The target is the ATP synthase epsilon chain, chloroplastic, from Streptophyta.

Target sequence: MSFQVRIIAPNGIIWDSEAEEIILSTNTGKIGVLTNHTSLLTGLDIGTIRIRALNNQWNTLALMSGFAVIKDNVATIIVSEAENGANIKSEEAQTQLEEAKSYFNTAKGTKNEVEANLAVKRAETRLKASQNL

Starting nanobody, numbered sequentially along the chain: DVQLVESGGGSVQAGGSLRLSCAASGREFSYLLRAWFRQAPGKEREFVVAILSDEVSGSYADSVKGRFTISVDNAKDTVYLQMNSLKPEDTAVYYCAAVGDEEKDPELKFYWGLGTQVTVSS

Predicted starting complex, target first:
């Protein structure tokens, strides 16, 4: 059995396909969604979504902040940014993570600390997605 | 063709309030949900809040919880964003967005507004 998964960002529809399972990263932890899941509206933190396709292959996307609604066997995910991990070069993502960590170390205790922490979370998420994790 | 048009933006001092409106023009349609996003200069567009058409409470980004409130006036086909206790960090172009109800709009449609500027000075 399957359900429809749609990921929408300001620049368009990033993902629209059937799935057997998804794993969402919420601010209270990861949740798994299978077909016929009860209705749910939840906020999404910066993190990955993992999608198990009908061929039993996993796909991982990097999501920035947003929300998910599961209703009537459709998962609709609306986020400020979404990136398919297959389109992320792991070497570039690793370099960006190292740069973000360096910036955070110098920004700790300054007015830039929050921005620097978000940059680390974004870079970590993009690296995980590029590694299909 | 449907177009979402935001209004109510402007300049305000920190601690102030603004109320944004987003009205649909064109044909009548039903919503699954409505949402607000924002984009600050030099930054990526970010999620602010969303509300399902059959619920009275929105789901908010942590940065705006307790300060911003989404509401809907179905008679006017208008969604509002009440923004209180505004901070300079809230300065951005605010965009409304909507996803259509598949029963009335069988095509999966994502509708995006033109944006309204909000400027918060310290």

Both the structures and the rankings described here were computed, with predicted interface scores standing in for measured affinities.

The first variant was A50S. Ala50 sits in CDR2, where it packed against the target's Phe67. The variant was inferior by the score, so the starting design remained the template. The model could not settle the new Ser50 side chain in a reliable position. A likely reason is polarity: a hydroxyl group suits an aromatic surface less well than a plain methyl does.

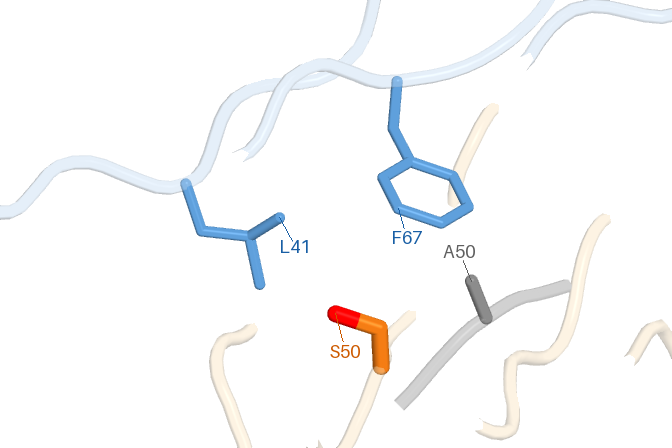
Close-up of A50S, with the old side chain in gray, the new one in orange and the target's Leu41 and Phe67 in blue. Dashes in these pictures mark polar contacts in a single prediction; some don't hold up in repeat predictions, and the text doesn't count them.

Next came L32F/G58A/L108R/K109N. In the template, Leu32 in CDR1 made only a slight contact with the target's Thr76, and Leu108 in CDR3 packed on the target's Arg6. Gly58 in CDR2 and Lys109 in CDR3 had no steady contact. By the score this variant was superior, and all four changes were carried into the template. Phe32 still only grazed Thr76, Ala58 lightly touched the target's Leu41, and Asn109 reached nothing steadily. Arg108 lay near Arg6, a residue of like charge. These contacts do not explain the gain, and it cannot be assigned to any one of the four changes.

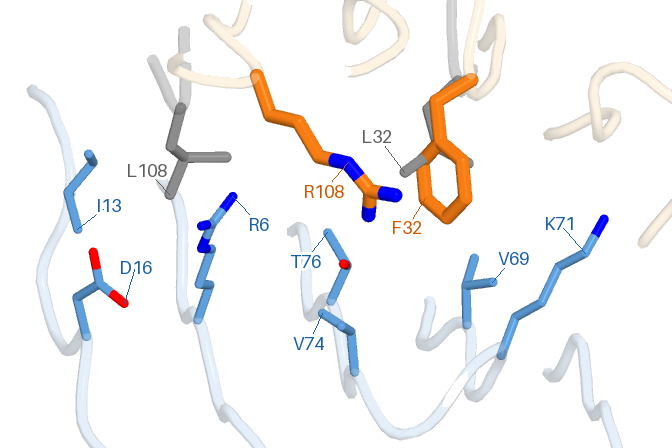
Close-up of L108R and L32F, with the target's Arg6, Ile13, Asp16, Val69, Lys71, Val74 and Thr76.

The following variant carried a single change, F110A. Phe110, in CDR3, packed on the target's Ile8 and Ile78. Removing its ring gave a variant superior by the score, and Ala110 entered the template. The alanine itself only brushed Ile8, but the binder's Trp112 now packed on Ile78. Perhaps the smaller side chain left room for the tryptophan to take over part of that apolar surface.

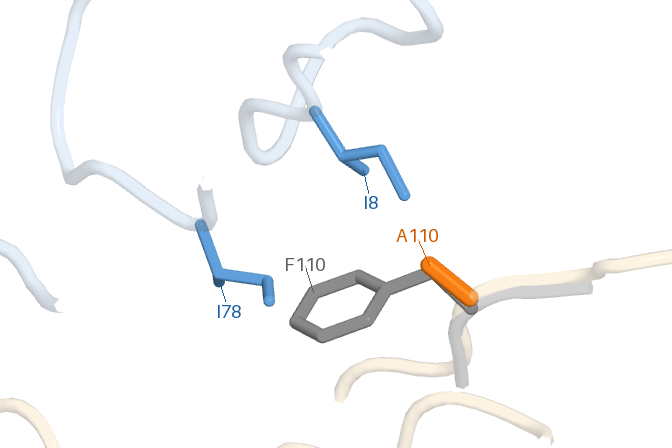
Close-up of F110A beside the target's Ile8 and Ile78.

S53N/S57P/A58T/R108N was then built on that template. Ser53 had no steady contact, while Ser57 and Ala58 each touched the target's Leu41 lightly. Arg108 was busier: it packed on the target's Arg6 despite the like charge and formed a salt bridge with the target's Asp16. The variant proved inferior by the score, and the template did not change. Asn108 made no steady contact, so the salt bridge was gone. Pro57 still grazed Leu41, but Thr58 did not. Elsewhere in CDR2, Leu52 lost its packing on Leu41 and Val69, while Ala50 and Val56 gained contact with Leu41. Loss of the charge pairing with Asp16 may have contributed, though four changes were made together.

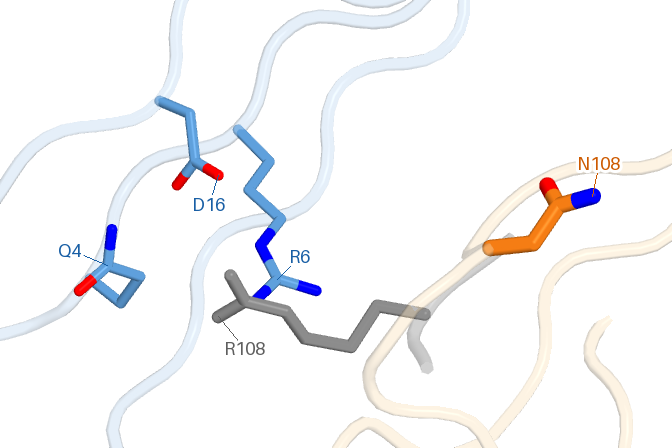
Close-up of R108N, with the target's Gln4, Arg6 and Asp16.

A35F/S57L/G100D came next. Ala35, in CDR1, packed on the target's Phe67; Ser57 touched Leu41 lightly; Gly100, in CDR3, had no steady contact. This variant was far inferior by the score and was dropped. Phe35 packed on both Phe67 and Ile78, and Leu57 packed on Leu41, yet the whole binder shifted. Phe37 lost its packing on the target's Gly66 and Phe67, and Ser59 lost its hydrogen bond to the backbone of Gly43. Asp100 still had no steady partner. The bulk of Phe35 may have forced the shift, but the other two changes cannot be excluded.

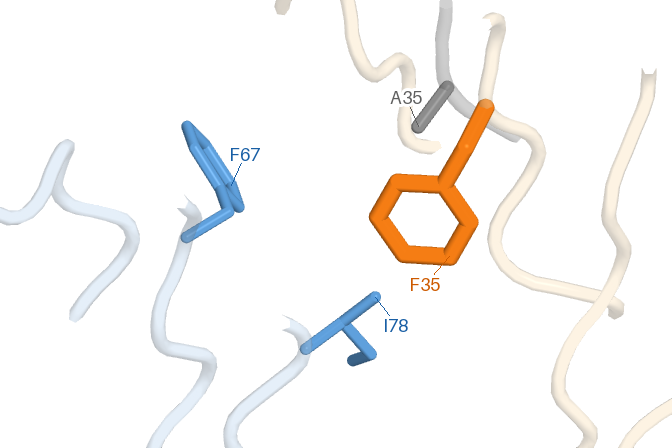
Close-up of A35F, with the target's Phe67 and Ile78.

In L52S/E55D/G100A, two changes fell in CDR2 and one in CDR3. Leu52 packed on the target's Leu41 and Val69, whereas Glu55 and Gly100 had no steady contacts. The result was superior by the score, and the three changes joined the template. Ser52 kept only a light touch on Leu41, and Asp55 and Ala100 remained without steady contacts. The variant therefore gained in rank while losing visible packing. The contacts offer no explanation, and the three changes were not separated.

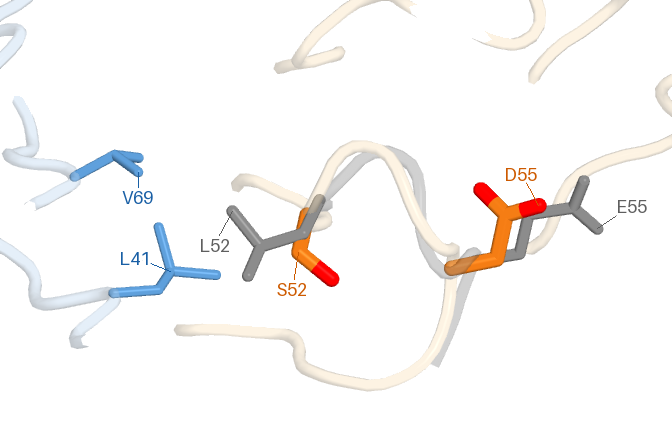
Close-up of L52S and E55D, with the target's Leu41 and Val69.

F32I was tested alone. Phe32, in CDR1, no longer had a steady contact in the current template. The variant was inferior by the score, leaving Phe32 in place. Ile32 did pack on the target's Val69 and Thr76, but the binder moved. Leu33 gained Ile78, Arg45 gained Pro10 and Ser52 gained Leu41, while Ala35 lost Phe67 and Phe37 lost both Gly66 and Phe67. Weaker burial of the aromatic Phe67 may have outweighed the new contacts.

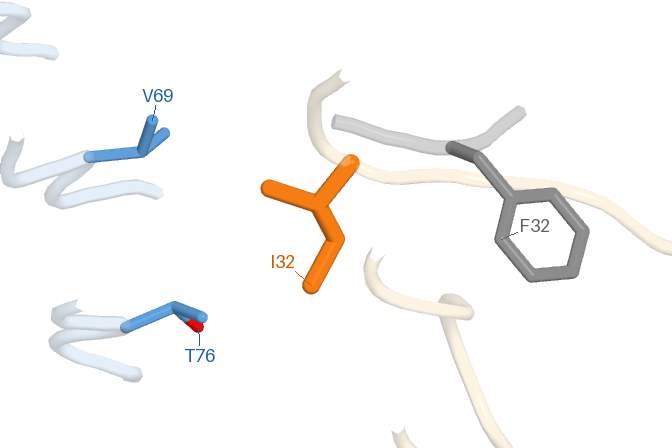
Close-up of F32I, with the old binder laid onto the new pose and the target's Val69 and Thr76 shown.

A50E/I51T/N109Q returned to position 50. Ala50 still packed on the target's Phe67, Ile51 beside it lightly touched Leu41, and Asn109 in CDR3 lightly touched Ile13. Far inferior by the score, this variant was not kept. None of the three new side chains could be placed with confidence. A negative charge at position 50 would fit poorly against apolar Phe67, which may account for part of the drop.

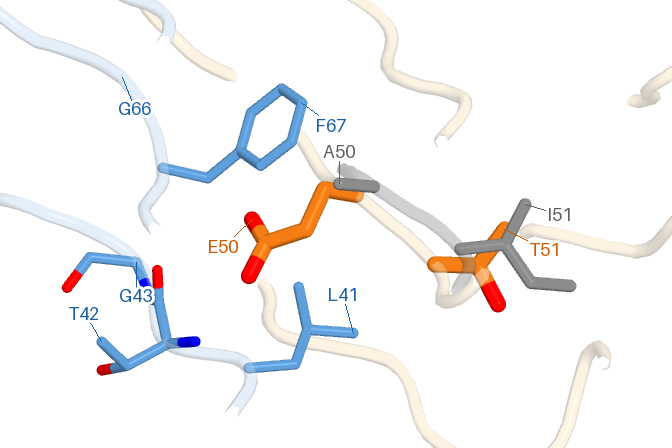
Close-up of A50E and I51T, with the target's Leu41, Thr42, Gly43, Gly66 and Phe67.

The same alanine was then replaced by itself, in A50P. As before, Ala50 packed on the target's Phe67. This variant too was far inferior by the score, and the template kept its alanine. Pro50 packed on Leu41 as well as Phe67, so lost contact is not the explanation. Proline's rigid ring may suit this stretch of CDR2 poorly, but the contacts do not show it.

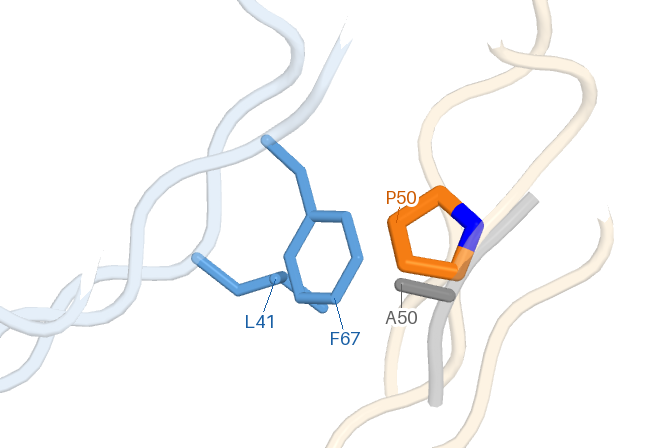
Close-up of A50P, with the target's Leu41 and Phe67.

V99M tested a CDR3 residue that packed on the target's Ile78. The variant was inferior by the score, and Val99 stayed. Met99 reached more of the target, packing on Ile8, Thr76 and Ile78. Those extra contacts did not help the ranking; the longer, more flexible side chain may simply fit less neatly than compact valine.

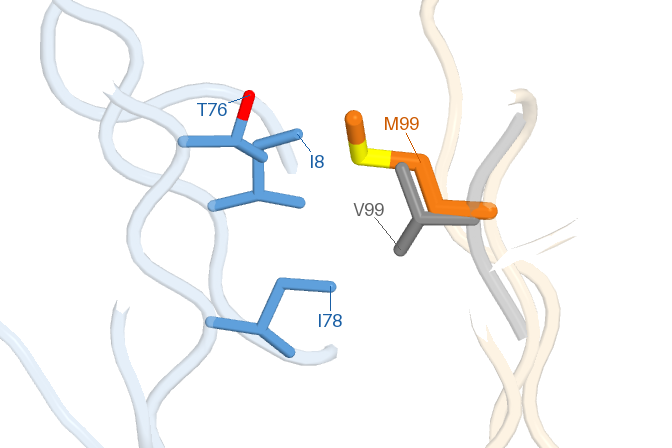
Close-up of V99M, with the target's Ile8, Thr76 and Ile78.

S59W changed a CDR2 residue that packed on the target's Leu41 and Thr42 and whose side chain hydrogen-bonded to the backbone of Gly43. The two designs were level by the score, and the template kept Ser59. Trp59 packed on Leu41, Thr42 and Gly43 but no longer made the hydrogen bond. Broader packing may have roughly offset that loss.

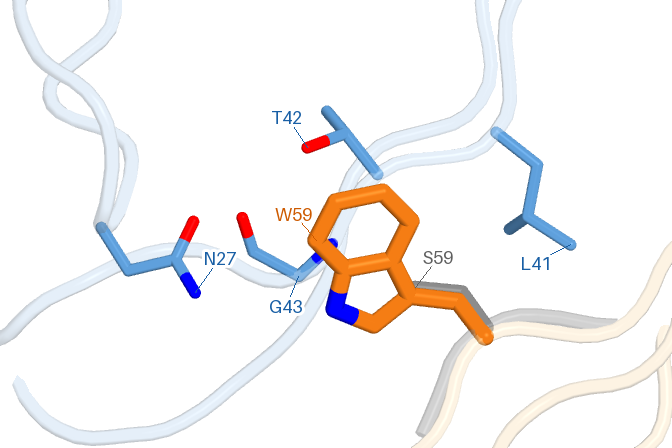
Close-up of S59W, with the target's Asn27, Leu41, Thr42 and Gly43.

L33A shortened a CDR1 side chain that packed on the target's Val69. It was superior by the score, and Ala33 became part of the template. The alanine only grazed Phe67 and Val69, and Ser59 lost its packing on Leu41. In return, Ala50 gained packing on Leu41, and Asp101 in CDR3 both packed on the target's Lys71 and formed a salt bridge with it. That new pairing of opposite charges may have more than repaid the lost leucine contact.

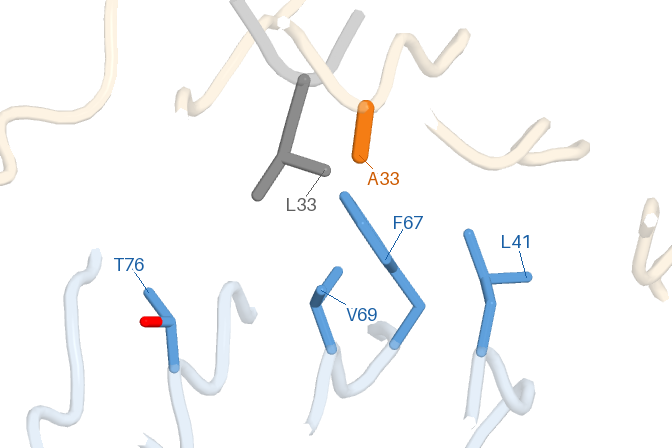
Close-up of L33A, with the target's Leu41, Phe67, Val69 and Thr76.

E28G/V99L/E102R followed. Glu28, in CDR1, had no steady contact; in CDR3, Val99 packed on the target's Ile78 and Glu102 on its Val74. The variant was inferior by the score, so none of the changes was retained. Leu99 packed on Val69, Thr76 and Ile78, while Gly28 touched nothing steadily. Arg102 came close to the target's Arg6, and Asp101 lost its packing on Lys71. Repulsion between the two arginines is a plausible contributor, but the changes were not tested separately.

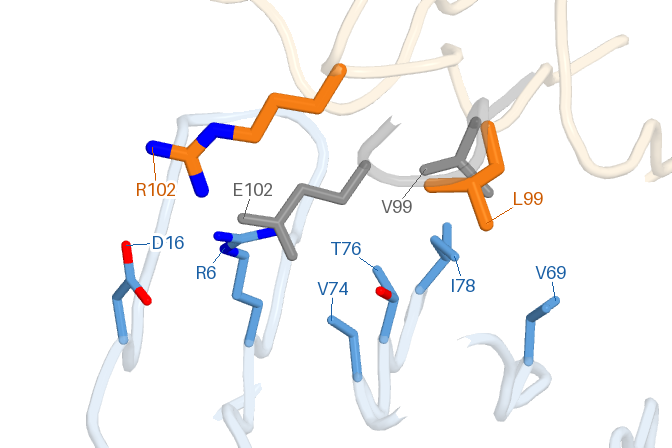
Close-up of V99L and E102R, with the target's Arg6, Asp16, Val69, Val74, Thr76 and Ile78.

F32I/S53L/D105Y brought isoleucine back to position 32, now with Ala33 beside it. Phe32 and Asp105 had no steady contacts, and Ser53 only touched the target's Lys71. This variant was superior by the score, and its three changes were carried forward. Ile32 packed on Val69 and Lys71, Tyr105 lightly touched Arg6, and Leu53 had no steady contact. Asp54 took over the packing and salt bridge with Lys71 that Asp101 had made, Val99 gained Phe67, and Arg108 no longer sat close to Arg6. Better apolar packing by Ile32 and Val99 may have helped, but the gain belongs to the combination.

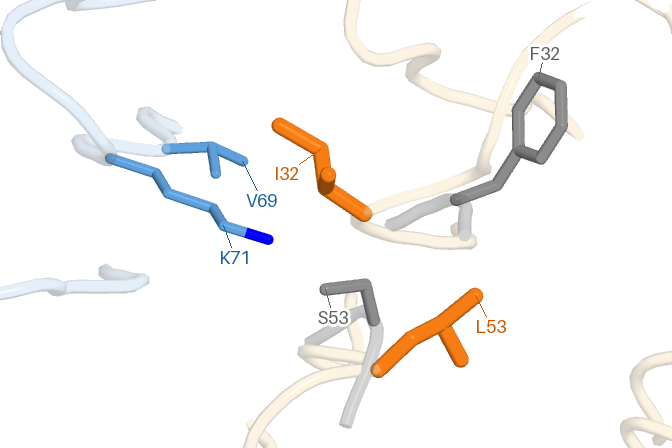
Close-up of F32I and S53L, with the target's Val69 and Lys71.

K104W replaced a CDR3 lysine that lightly touched the target's Arg6. By the score it was level with the template, which was left unchanged. Trp104 made no steady contact. With so little contact before or after, a small effect is unsurprising.

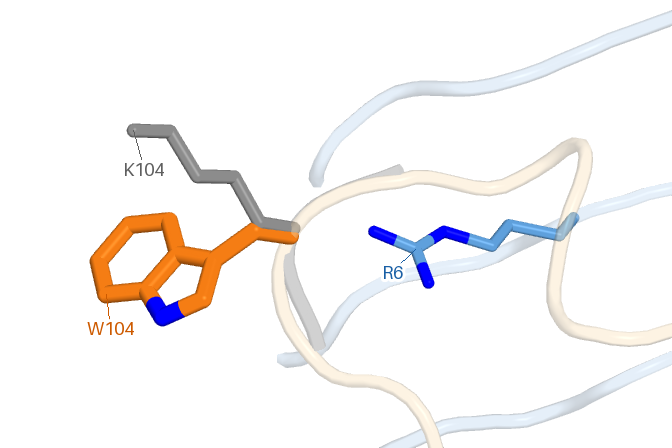
Close-up of K104W, with the target's Arg6.

The best design overall was therefore the F32I/S53L/D105Y variant, with all the changes carried into it. It was far superior to the starting nanobody by the score, and its predicted interface was confident.

Final nanobody: DVQLVESGGGSVQAGGSLRLSCAASGREFSYIARAWFRQAPGKEREFVVAISLDDVSASYADSVKGRFTISVDNAKDTVYLQMNSLKPEDTAVYYCAAVADEEKYPERNAYWGLGTQVTVSS

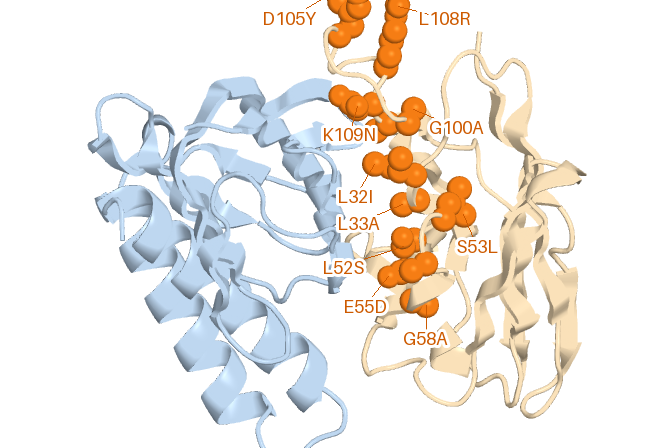
The whole final complex, with the target in pale blue, the binder in pale orange and the side chains that differ from the start as orange spheres.

What the predictions favor is a compact, apolar center around the target's Phe67, Ile78 and Leu41. Ala50 is the clearest case: serine and proline alone, and glutamate in a combination, all ranked lower. Val99 also held its place, against methionine alone and leucine in a combination. Alanine was preferred to leucine at 33 and to phenylalanine at 110. Ala35 is probably best left small, though phenylalanine was tried there only with other changes. Framework residues Phe37, Phe47 and Trp112 supply the larger apolar surfaces.

Around that center, charge and polarity matter. An aspartate should face the target's Lys71, a role filled by Asp54 in the final design. Near Arg6, the final binder offers backbone hydrogen bonds from Glu102 and Glu103 and a further hydrogen bond from Asn109; placing an arginine at 102 looks unwise, though that evidence comes from a combination. Position 59 accepted serine or tryptophan equally, and 104 accepted lysine or tryptophan. Position 32 depended on its surroundings, as isoleucine ranked lower alone but was part of a later gain. The main things to avoid are polar, charged or rigid replacements at 50, and extra bulk in the center added merely to gain contacts.